The target is gamma-glutamylcyclotransferase from Bacteroidota.

Target sequence: MNLFVYGTLRNTYDNPMAQLLRQNARLIGHGYIPGRLFDLGWYPGATYEPDSQYRVWGDVFELSDESILKQLDDYEGIDNHPDDEYVRRDVPVQMEQEQVRCQMYVFLKADGQQILIESGNYLSK

Starting nanobody, numbered sequentially along the chain: EVQLVESGGGLVQPGGSLRLSCAASGFTVRYRPMAWYRQAPGKGRELVAGIPPSSYTHYADSVKGRFTISRDNAKNTLYLQMNSLRPEDTAVYYCAALIDEYNVLNEENYYWGQGTLVTVSS

Predicted complex (target, then binder):
Amino acid sequence: MNLFVYGTLRNTYDNPMAQLLRQNARLIGHGYIPGRLFDLGWYPGATYEPDSQYRVWGDVFELSDESILKQLDDYEGIDNHPDDEYVRRDVPVQMEQEQVRCQMYVFLKADGQQILIESGNYLSK
Amino acid sequence: EVQLVESGGGLVQPGGSLRLSCAASGFTVRYRPMAWYRQAPGKGRELVAGIPPSSYTHYADSVKGRFTISRDNAKNTLYLQMNSLRPEDTAVYYCAALIDEYNVLNEENYYWGQGTLVTVSS
Repeated sequence: MNLFVYGTLRNTYDNPMAQLLRQNARLIGHGYIPGRLFDLGWYPGATYEPDSQYRVWGDVFELSDESILKQLDDYEGIDNHPDDEYVRRDVPVQMEQEQVRCQMYVFLKADGQQILIESGNYLSK
Repeated sequence: EVQLVESGGGLVQPGGSLRLSCAASGFTVRYRPMAWYRQAPGKGRELVAGIPPSSYTHYADSVKGRFTISRDNAKNTLYLQMNSLRPEDTAVYYCAALIDEYNVLNEENYYWGQGTLVTVSS
């Protein structure tokens, strides 16, 4: 199972959950999805929009054990509640030579008040 | 009705510790970005720490390693643990919540508490 991360879980971050991810997963490359990346101030949110001309860039991790997904869901605040900021979805991620199916935390609350990161890359916003 | 009630401020010597609390009502802290801001005399209000519904915490550089933001969802309460306090931490500390949107940079749309005074002096 693969995970696509575009924000504070990317390989360059030192927070405890990013470290836990790296201890339980292998970075297999980088890729993008069609969608919009928003700066929410302290953290990002990205949509998945198959017809978008914008792209969201991120890291692709191969998970050694699916049990880490429960910890990641708790970290991202997944509660299956209407007020959740994110939902975890299966999306096709474009890597250099192939598409790879990944889990992605998709931002649910885009309503026109958020700042678009036009580059789609949180590391170079 | 949204209410934020801060407590835990007071006078403390340099190097000391305080824990601020913010009791929230009218919304559920679990699902909303929340923050601590502070305002020193003659200065603008500045962000101290933020916690989104995710557990990714954010800190101003001046407080990193000394302050810890957290929440207790069962008590609907936000906390700021302040360690190794310095005279420059003297300020009124405000609890803030973003309830009607999700861009934490829109500070004009925050709900604010009344503030709790923290004084750090010998």

All structures and effects on binding described here are computed predictions, and none has been tested by experiment.

Trial 1: What does p.Tyr31Arg do in the binder's CDR1 loop? The tyrosine hydrogen-bonds to target Asp79 and rests against that residue, His81 and Asp83.

Result: The predicted effect is negative, and the starting design remains the running best. Arginine forms a salt bridge with target Asp79, but the ring's contacts go, as does a backbone hydrogen bond between binder Val104 and target Leu40. Complementary charge apparently cannot replace the ring's fit.

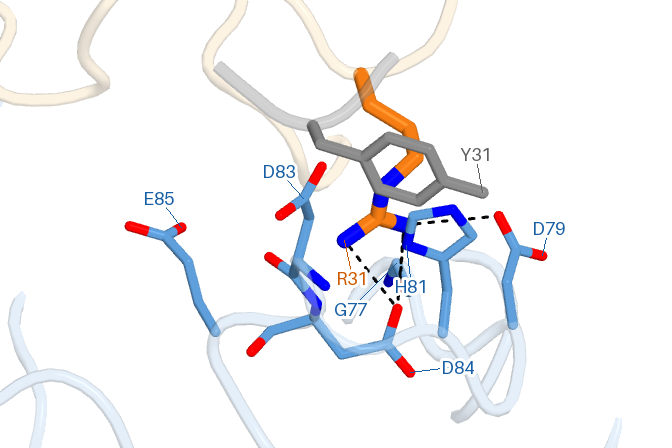
p.Tyr31Arg near target Asp79, His81 and Asp83, with the old side chain gray, the new one orange and target residues blue. These views use one predicted model apiece and draw its polar contacts as dashes; a bond that most other predictions lack is treated as absent in the text.

Trial 2: How does p.Ala35Met fare? This CDR1 alanine sits against target Trp42.

Result: The mutation is predicted to be harmless, but brings no clear gain and is not kept. Methionine meets the same tryptophan, so its extra length seems to add little.

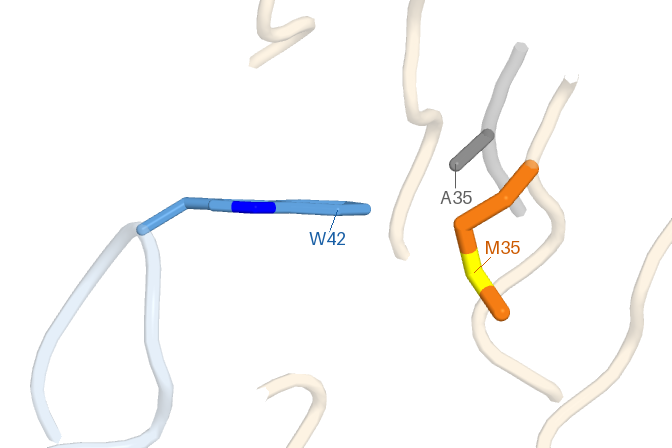
p.Ala35Met beside target Trp42.

Trial 3: What happens with p.Ser55Phe in CDR2? The serine touches target Tyr75, and their backbones share a hydrogen bond.

Result: The predicted effect is about neutral, and serine stays. Phenylalanine preserves those interactions and also reaches target Asp74. A bond between backbones needs no particular side chain, which may explain the tolerance.

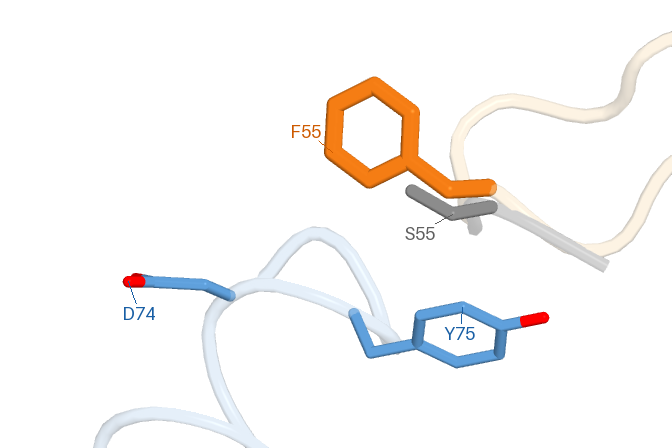
p.Ser55Phe with target Asp74 and Tyr75.

Trial 4: What comes of shortening a CDR3 side chain with p.Val104Ala? The valine lies against target Gly41 and Trp42, and its backbone hydrogen-bonds to that of Leu40.

Result: The modelled interface deteriorates, so valine stays. Alanine still touches target Trp42 but loses the Gly41 contact and the Leu40 bond. A branched side chain probably helps seat this stretch of backbone.

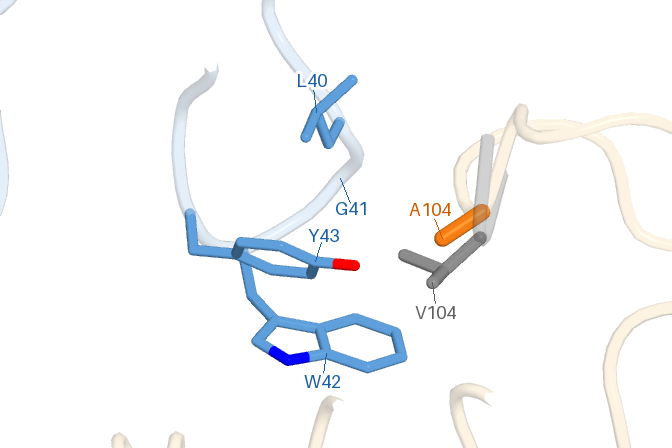
p.Val104Ala with target Leu40, Gly41, Trp42 and Tyr43.

Trial 5: How do p.Tyr102Ile and p.Tyr110Val act together in CDR3? Binder Tyr102 leans on target Glu85 and Lys109, while binder Tyr110 only grazes target Trp42.

Result: The pair is predicted to be very harmful and is dropped. The binder can no longer be placed reliably, so its new contacts are unknown. Losing the aromatic rings may unsettle the loop, but this trial cannot divide the blame.

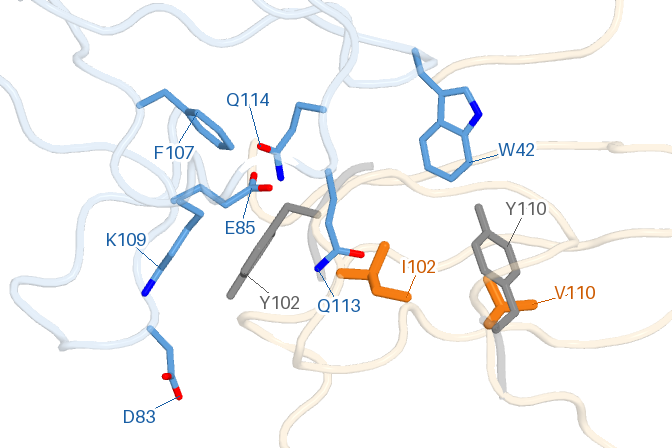
p.Tyr102Ile and p.Tyr110Val, laid onto the earlier design's pose, with target Trp42, Glu85 and Lys109.

Trial 6: What about p.Arg30Asn in CDR1 with p.His58Leu in CDR2? The arginine touches target Gly77 and hydrogen-bonds to its backbone, and the histidine meets target Trp42.

Result: The predicted effect is strongly negative, and neither mutation is kept. No dependable binding arrangement emerges. The loss of arginine's reach, histidine's flat ring or both could be responsible.

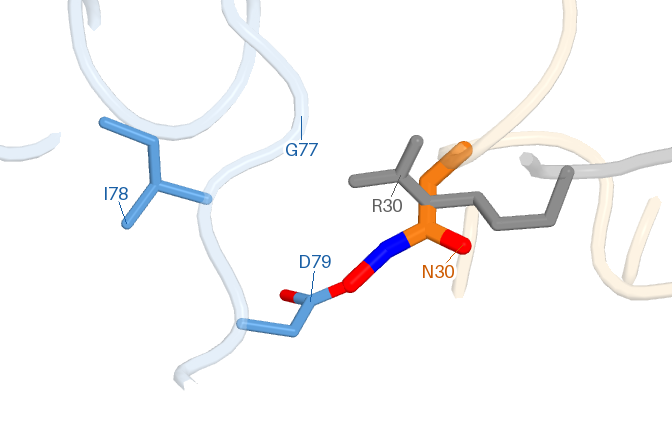
p.Arg30Asn with target Gly77, Ile78 and Asp79.

Trial 7: What does p.Pro33Val change? This CDR1 proline has only faint contact with target Trp42, Tyr43 and Glu85.

Result: The modelled interface improves, making this the running best. Valine settles against target Trp42, while binder Ala35 loses touch with that ring and binder Arg32 gains a salt bridge to target Asp83. The benefit may come from better hydrophobic contact, from freeing the backbone of proline's constraint, or both.

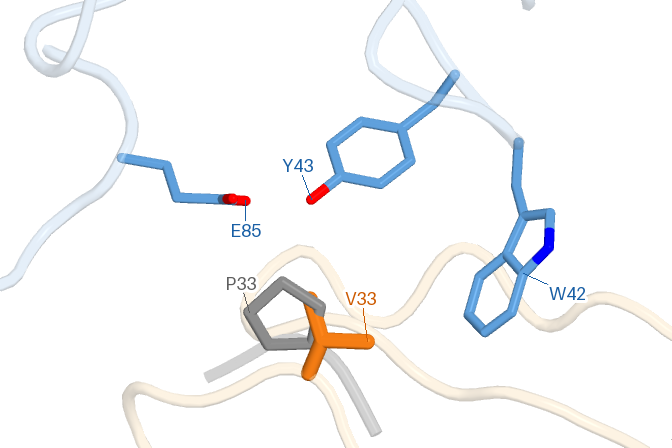
p.Pro33Val with target Trp42, Tyr43 and Glu85.

Trial 8: How does CDR2 respond to p.Pro52Phe and p.Ser55Tyr? In the running best, the proline rests on target Tyr43 and the serine just brushes target Tyr75.

Result: The modelled interface deteriorates sharply, and the pair is discarded. The binder's placement becomes uncertain. Since position 55 tolerates a ring in trial 3, replacing the compact proline is the likelier cause, though that mutation is not tested alone.

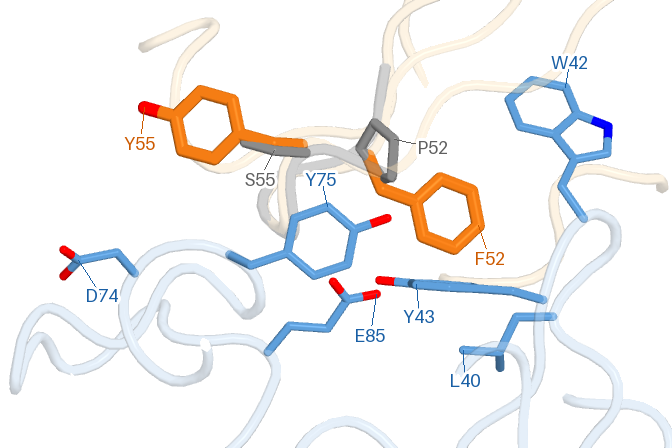
p.Pro52Phe and p.Ser55Tyr with target Trp42, Tyr43, Asp74 and Tyr75.

Trial 9: What follows from p.Glu101Asp and p.Val104Thr in CDR3? The glutamate skims target Gln113. The valine contacts target Gly41 and Trp42 and shares a backbone hydrogen bond with Leu40.

Result: The predicted effect is positive, and both mutations join the running best. Aspartate sits against target Gln113, and its backbone hydrogen-bonds to Gln114. Threonine keeps the backbone bond, touches target Trp42 and Tyr43, and adds hydrogen bonds to the Leu40 and Trp42 backbones and the Trp42 side chain. Elsewhere in the binder, Ala35 regains its tryptophan contact, Arg32 loses its salt bridge, and Tyr31 lies less closely against target Asp79. Threonine plausibly suits the site by adding a hydroxyl to a valine-like shape, but neither mutation can be credited alone.

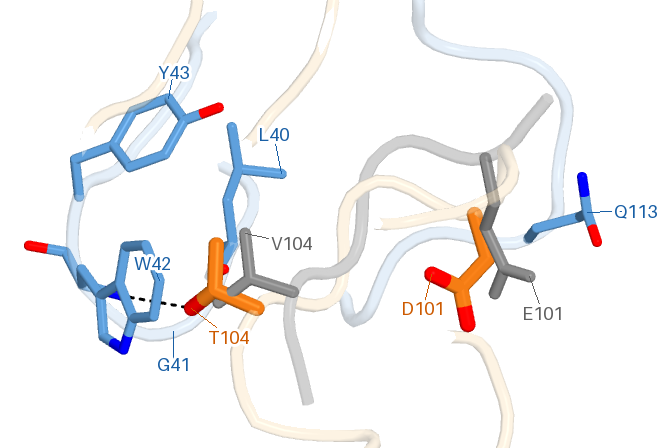
p.Val104Thr and p.Glu101Asp with target Leu40, Trp42, Tyr43 and Gln113.

Trial 10: What is the effect of p.Tyr31Val? The CDR1 tyrosine now hydrogen-bonds to target Asp79 and lies against His81 and Asp83.

Result: The mutation is predicted to be very harmful and is set aside. Valine retains only the Asp83 contact. Binder Arg30 also loses its hold on target Gly77, and binder Ala35 leaves target Trp42. A short, nonpolar side chain seems unable to span this polar patch.

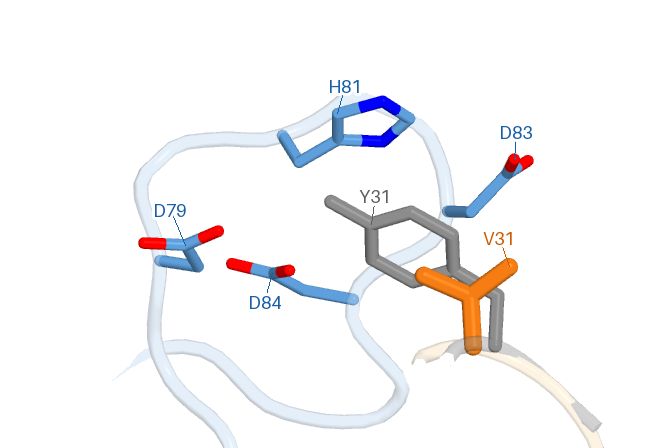
p.Tyr31Val with target Asp79, His81, Asp83 and Asp84.

Trial 11: What does removing a hydroxyl through p.Tyr110Phe do? This CDR3 tyrosine makes only glancing contact with target Trp42.

Result: The predicted effect is strongly negative, so tyrosine stays. Phenylalanine has no consistent target contact. Binder Tyr56 and Leu105 gain contacts with target Tyr43 and Trp42, respectively, but binder Ala35 leaves Trp42, and binder Asp101 and Thr104 lose their backbone bonds to target Gln114 and Leu40. The tyrosine's own target contact does not explain this; its hydroxyl may support the shape of CDR3.

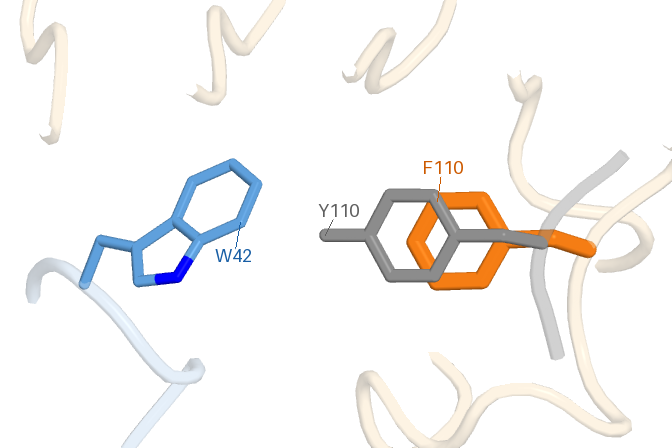
p.Tyr110Phe and target Trp42.

Trial 12: How do p.Ser55Asn in CDR2 and p.Thr104Ser in CDR3 fare together? The serine touches target Tyr75 and bonds to its backbone. The threonine hydrogen-bonds to target Leu40 and Trp42 and nestles against Trp42 and Tyr43.

Result: The modelled interface deteriorates greatly, and both are dropped. Asparagine adds a hydrogen bond to target Asp74's backbone, but binder Ser104 keeps only a bond to target Leu40's backbone and contact with Trp42. Binder Asp101 slips off target Gln113, while binder Tyr56 meets target Tyr43. Losing the branch at 104 is a plausible cause, echoing trial 4, though it is not isolated here.

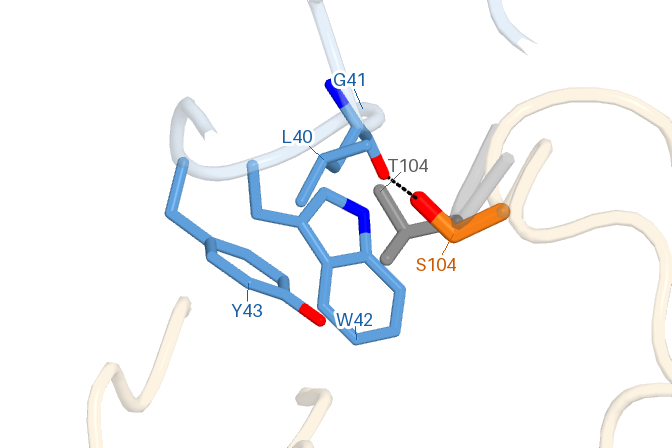
p.Thr104Ser with target Leu40, Gly41, Trp42 and Tyr43.

Trial 13: What happens with p.Tyr102Asn? This CDR3 ring lies against target Glu85, Phe107 and Lys109.

Result: The mutation is predicted to be very harmful, and the running best stands. Asparagine merely grazes target Gln113. Binder Tyr56 reaches target Tyr43, but binder Ala35 and Asp101 lose contact with target Trp42 and Gln113, respectively, and binder Thr104 loses its backbone bond to target Leu40. The broad ring probably anchors the loop.

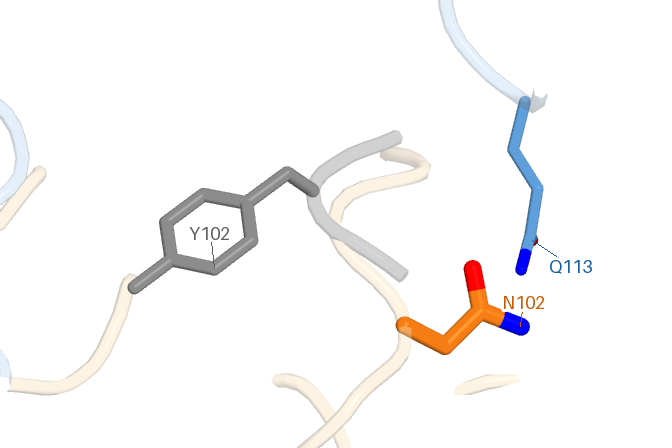
p.Tyr102Asn with target Gln113, the old binder laid onto the new pose.

Trial 14: How does p.Tyr31Glu affect CDR1? It replaces the ring that hydrogen-bonds to target Asp79 and touches His81 and Asp83.

Result: The predicted effect is strongly negative, and glutamate is rejected. It sits against target Asp83, bringing like charges together, and binder Arg30 lets go of target Gly77. Repulsion and the missing ring likely outweigh a new hydrogen bond from binder Ser54 to target Glu85 and contact between binder Tyr56 and target Tyr43.

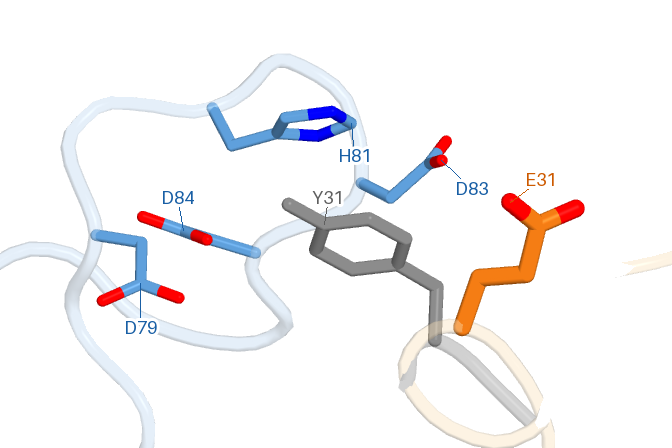
p.Tyr31Glu with target Asp79, His81, Asp83 and Asp84.

Trial 15: What does p.Tyr31Arg do in the current running best? The tyrosine's target partners are still Asp79, His81 and Asp83.

Result: The modelled interface deteriorates, and tyrosine stays. Arginine forms salt bridges with target Asp79 and Asp84 and touches His81, but binder Asp101 loses its links to target Gln113 and Gln114. Length and positive charge may explain why arginine costs less than valine or glutamate without matching the ring.

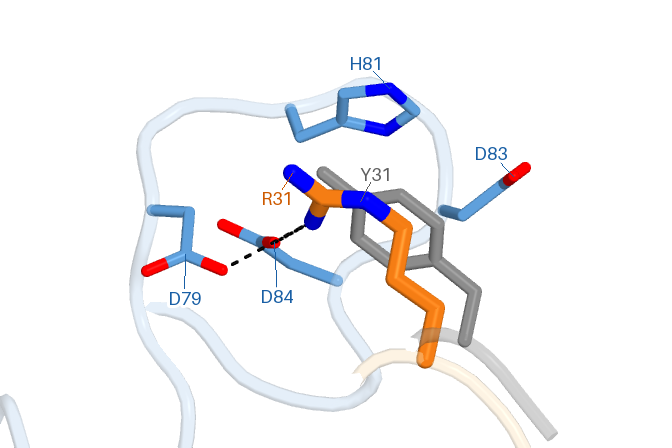
p.Tyr31Arg with target Asp79, His81, Asp83 and Asp84.

Trial 16: What about p.Tyr31Ser? Serine, like the tyrosine that bonds to target Asp79 and contacts His81 and Asp83, carries a hydroxyl.

Result: The mutation is predicted to be very harmful and is not kept. The complex is too uncertain for contacts to be read. Presumably a hydroxyl is of little use here without the ring's reach and surface.

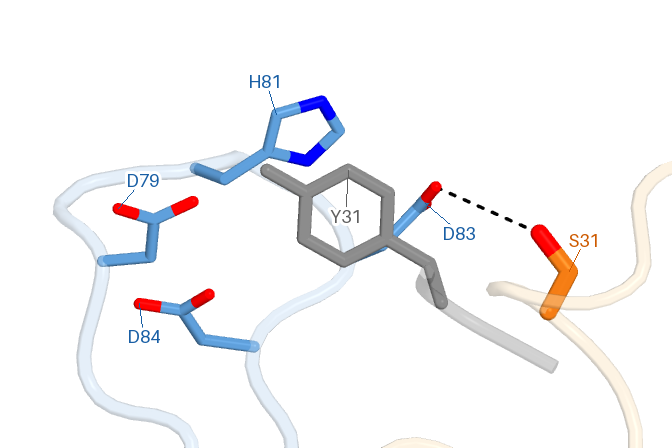
p.Tyr31Ser with target Asp79, His81, Asp83 and Asp84.

Trial 17: What comes of p.His58Tyr? This CDR2 histidine rests against target Trp42.

Result: The mutation is predicted to be helpful and enters the running best. Tyrosine keeps the tryptophan contact. Binder Ser55 gains a hydrogen bond to target Tyr75's backbone, and binder Tyr56 touches target Tyr43 and bonds through its own backbone to Trp42. Binder Arg30 and Ala35 lose close contact with target Gly77 and Trp42, respectively. The larger ring may seat CDR2 more favorably.

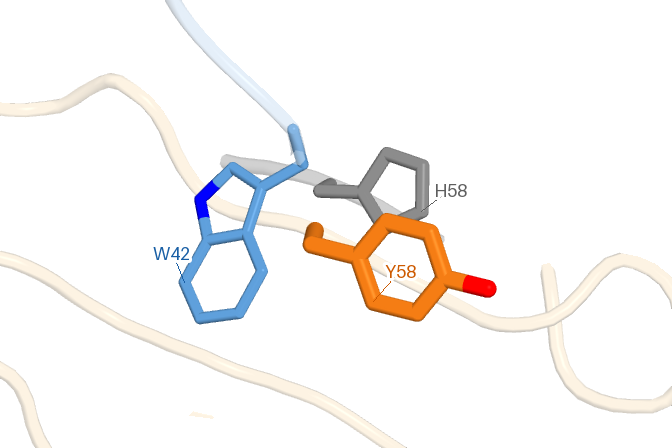
p.His58Tyr beside target Trp42.

The overall best design carries p.Pro33Val, p.His58Tyr, p.Glu101Asp and p.Val104Thr. Its interface is modelled with confidence and is predicted to be far better than the starting one.

Final sequence: EVQLVESGGGLVQPGGSLRLSCAASGFTVRYRVMAWYRQAPGKGRELVAGIPPSSYTYYADSVKGRFTISRDNAKNTLYLQMNSLRPEDTAVYYCAALIDDYNTLNEENYYWGQGTLVTVSS

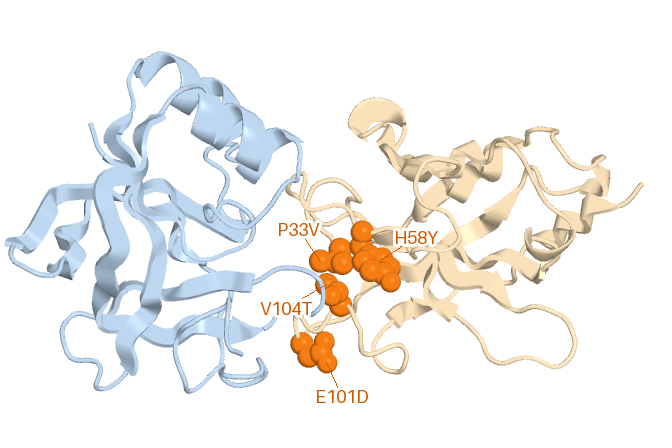
The whole final complex, with the target pale blue, the binder pale orange and side chains that differ from the start as orange spheres.

So what does this target want from a binder? The predictions favor surrounding target Trp42 and Tyr43 with hydrophobic and aromatic side chains: binder Val33, framework Leu47, Pro52, Tyr56 and Tyr58. Alongside them, binder position 104 does best with a small branched residue that holds its backbone against target Leu40. Threonine adds hydrogen bonds there and is favored in combination with Asp101.

The predictions also favor keeping three binder tyrosines. Tyr31 offers both a ring and a hydrogen bond to the acidic target loop around Asp79, Tyr102 covers target Glu85, Phe107 and Lys109, and Tyr110 appears to need its hydroxyl despite scant target contact. Extra bulk is tolerated without benefit at binder positions 35 and 55 when each is changed alone.

The changes to avoid, on these predictions, are shrinking position 104, removing the ring at 102, and putting a short or acidic residue at 31, where even arginine's salt bridges fall short of tyrosine. Binder Arg30 and Pro52 also look worth keeping, although that evidence comes only from paired mutations.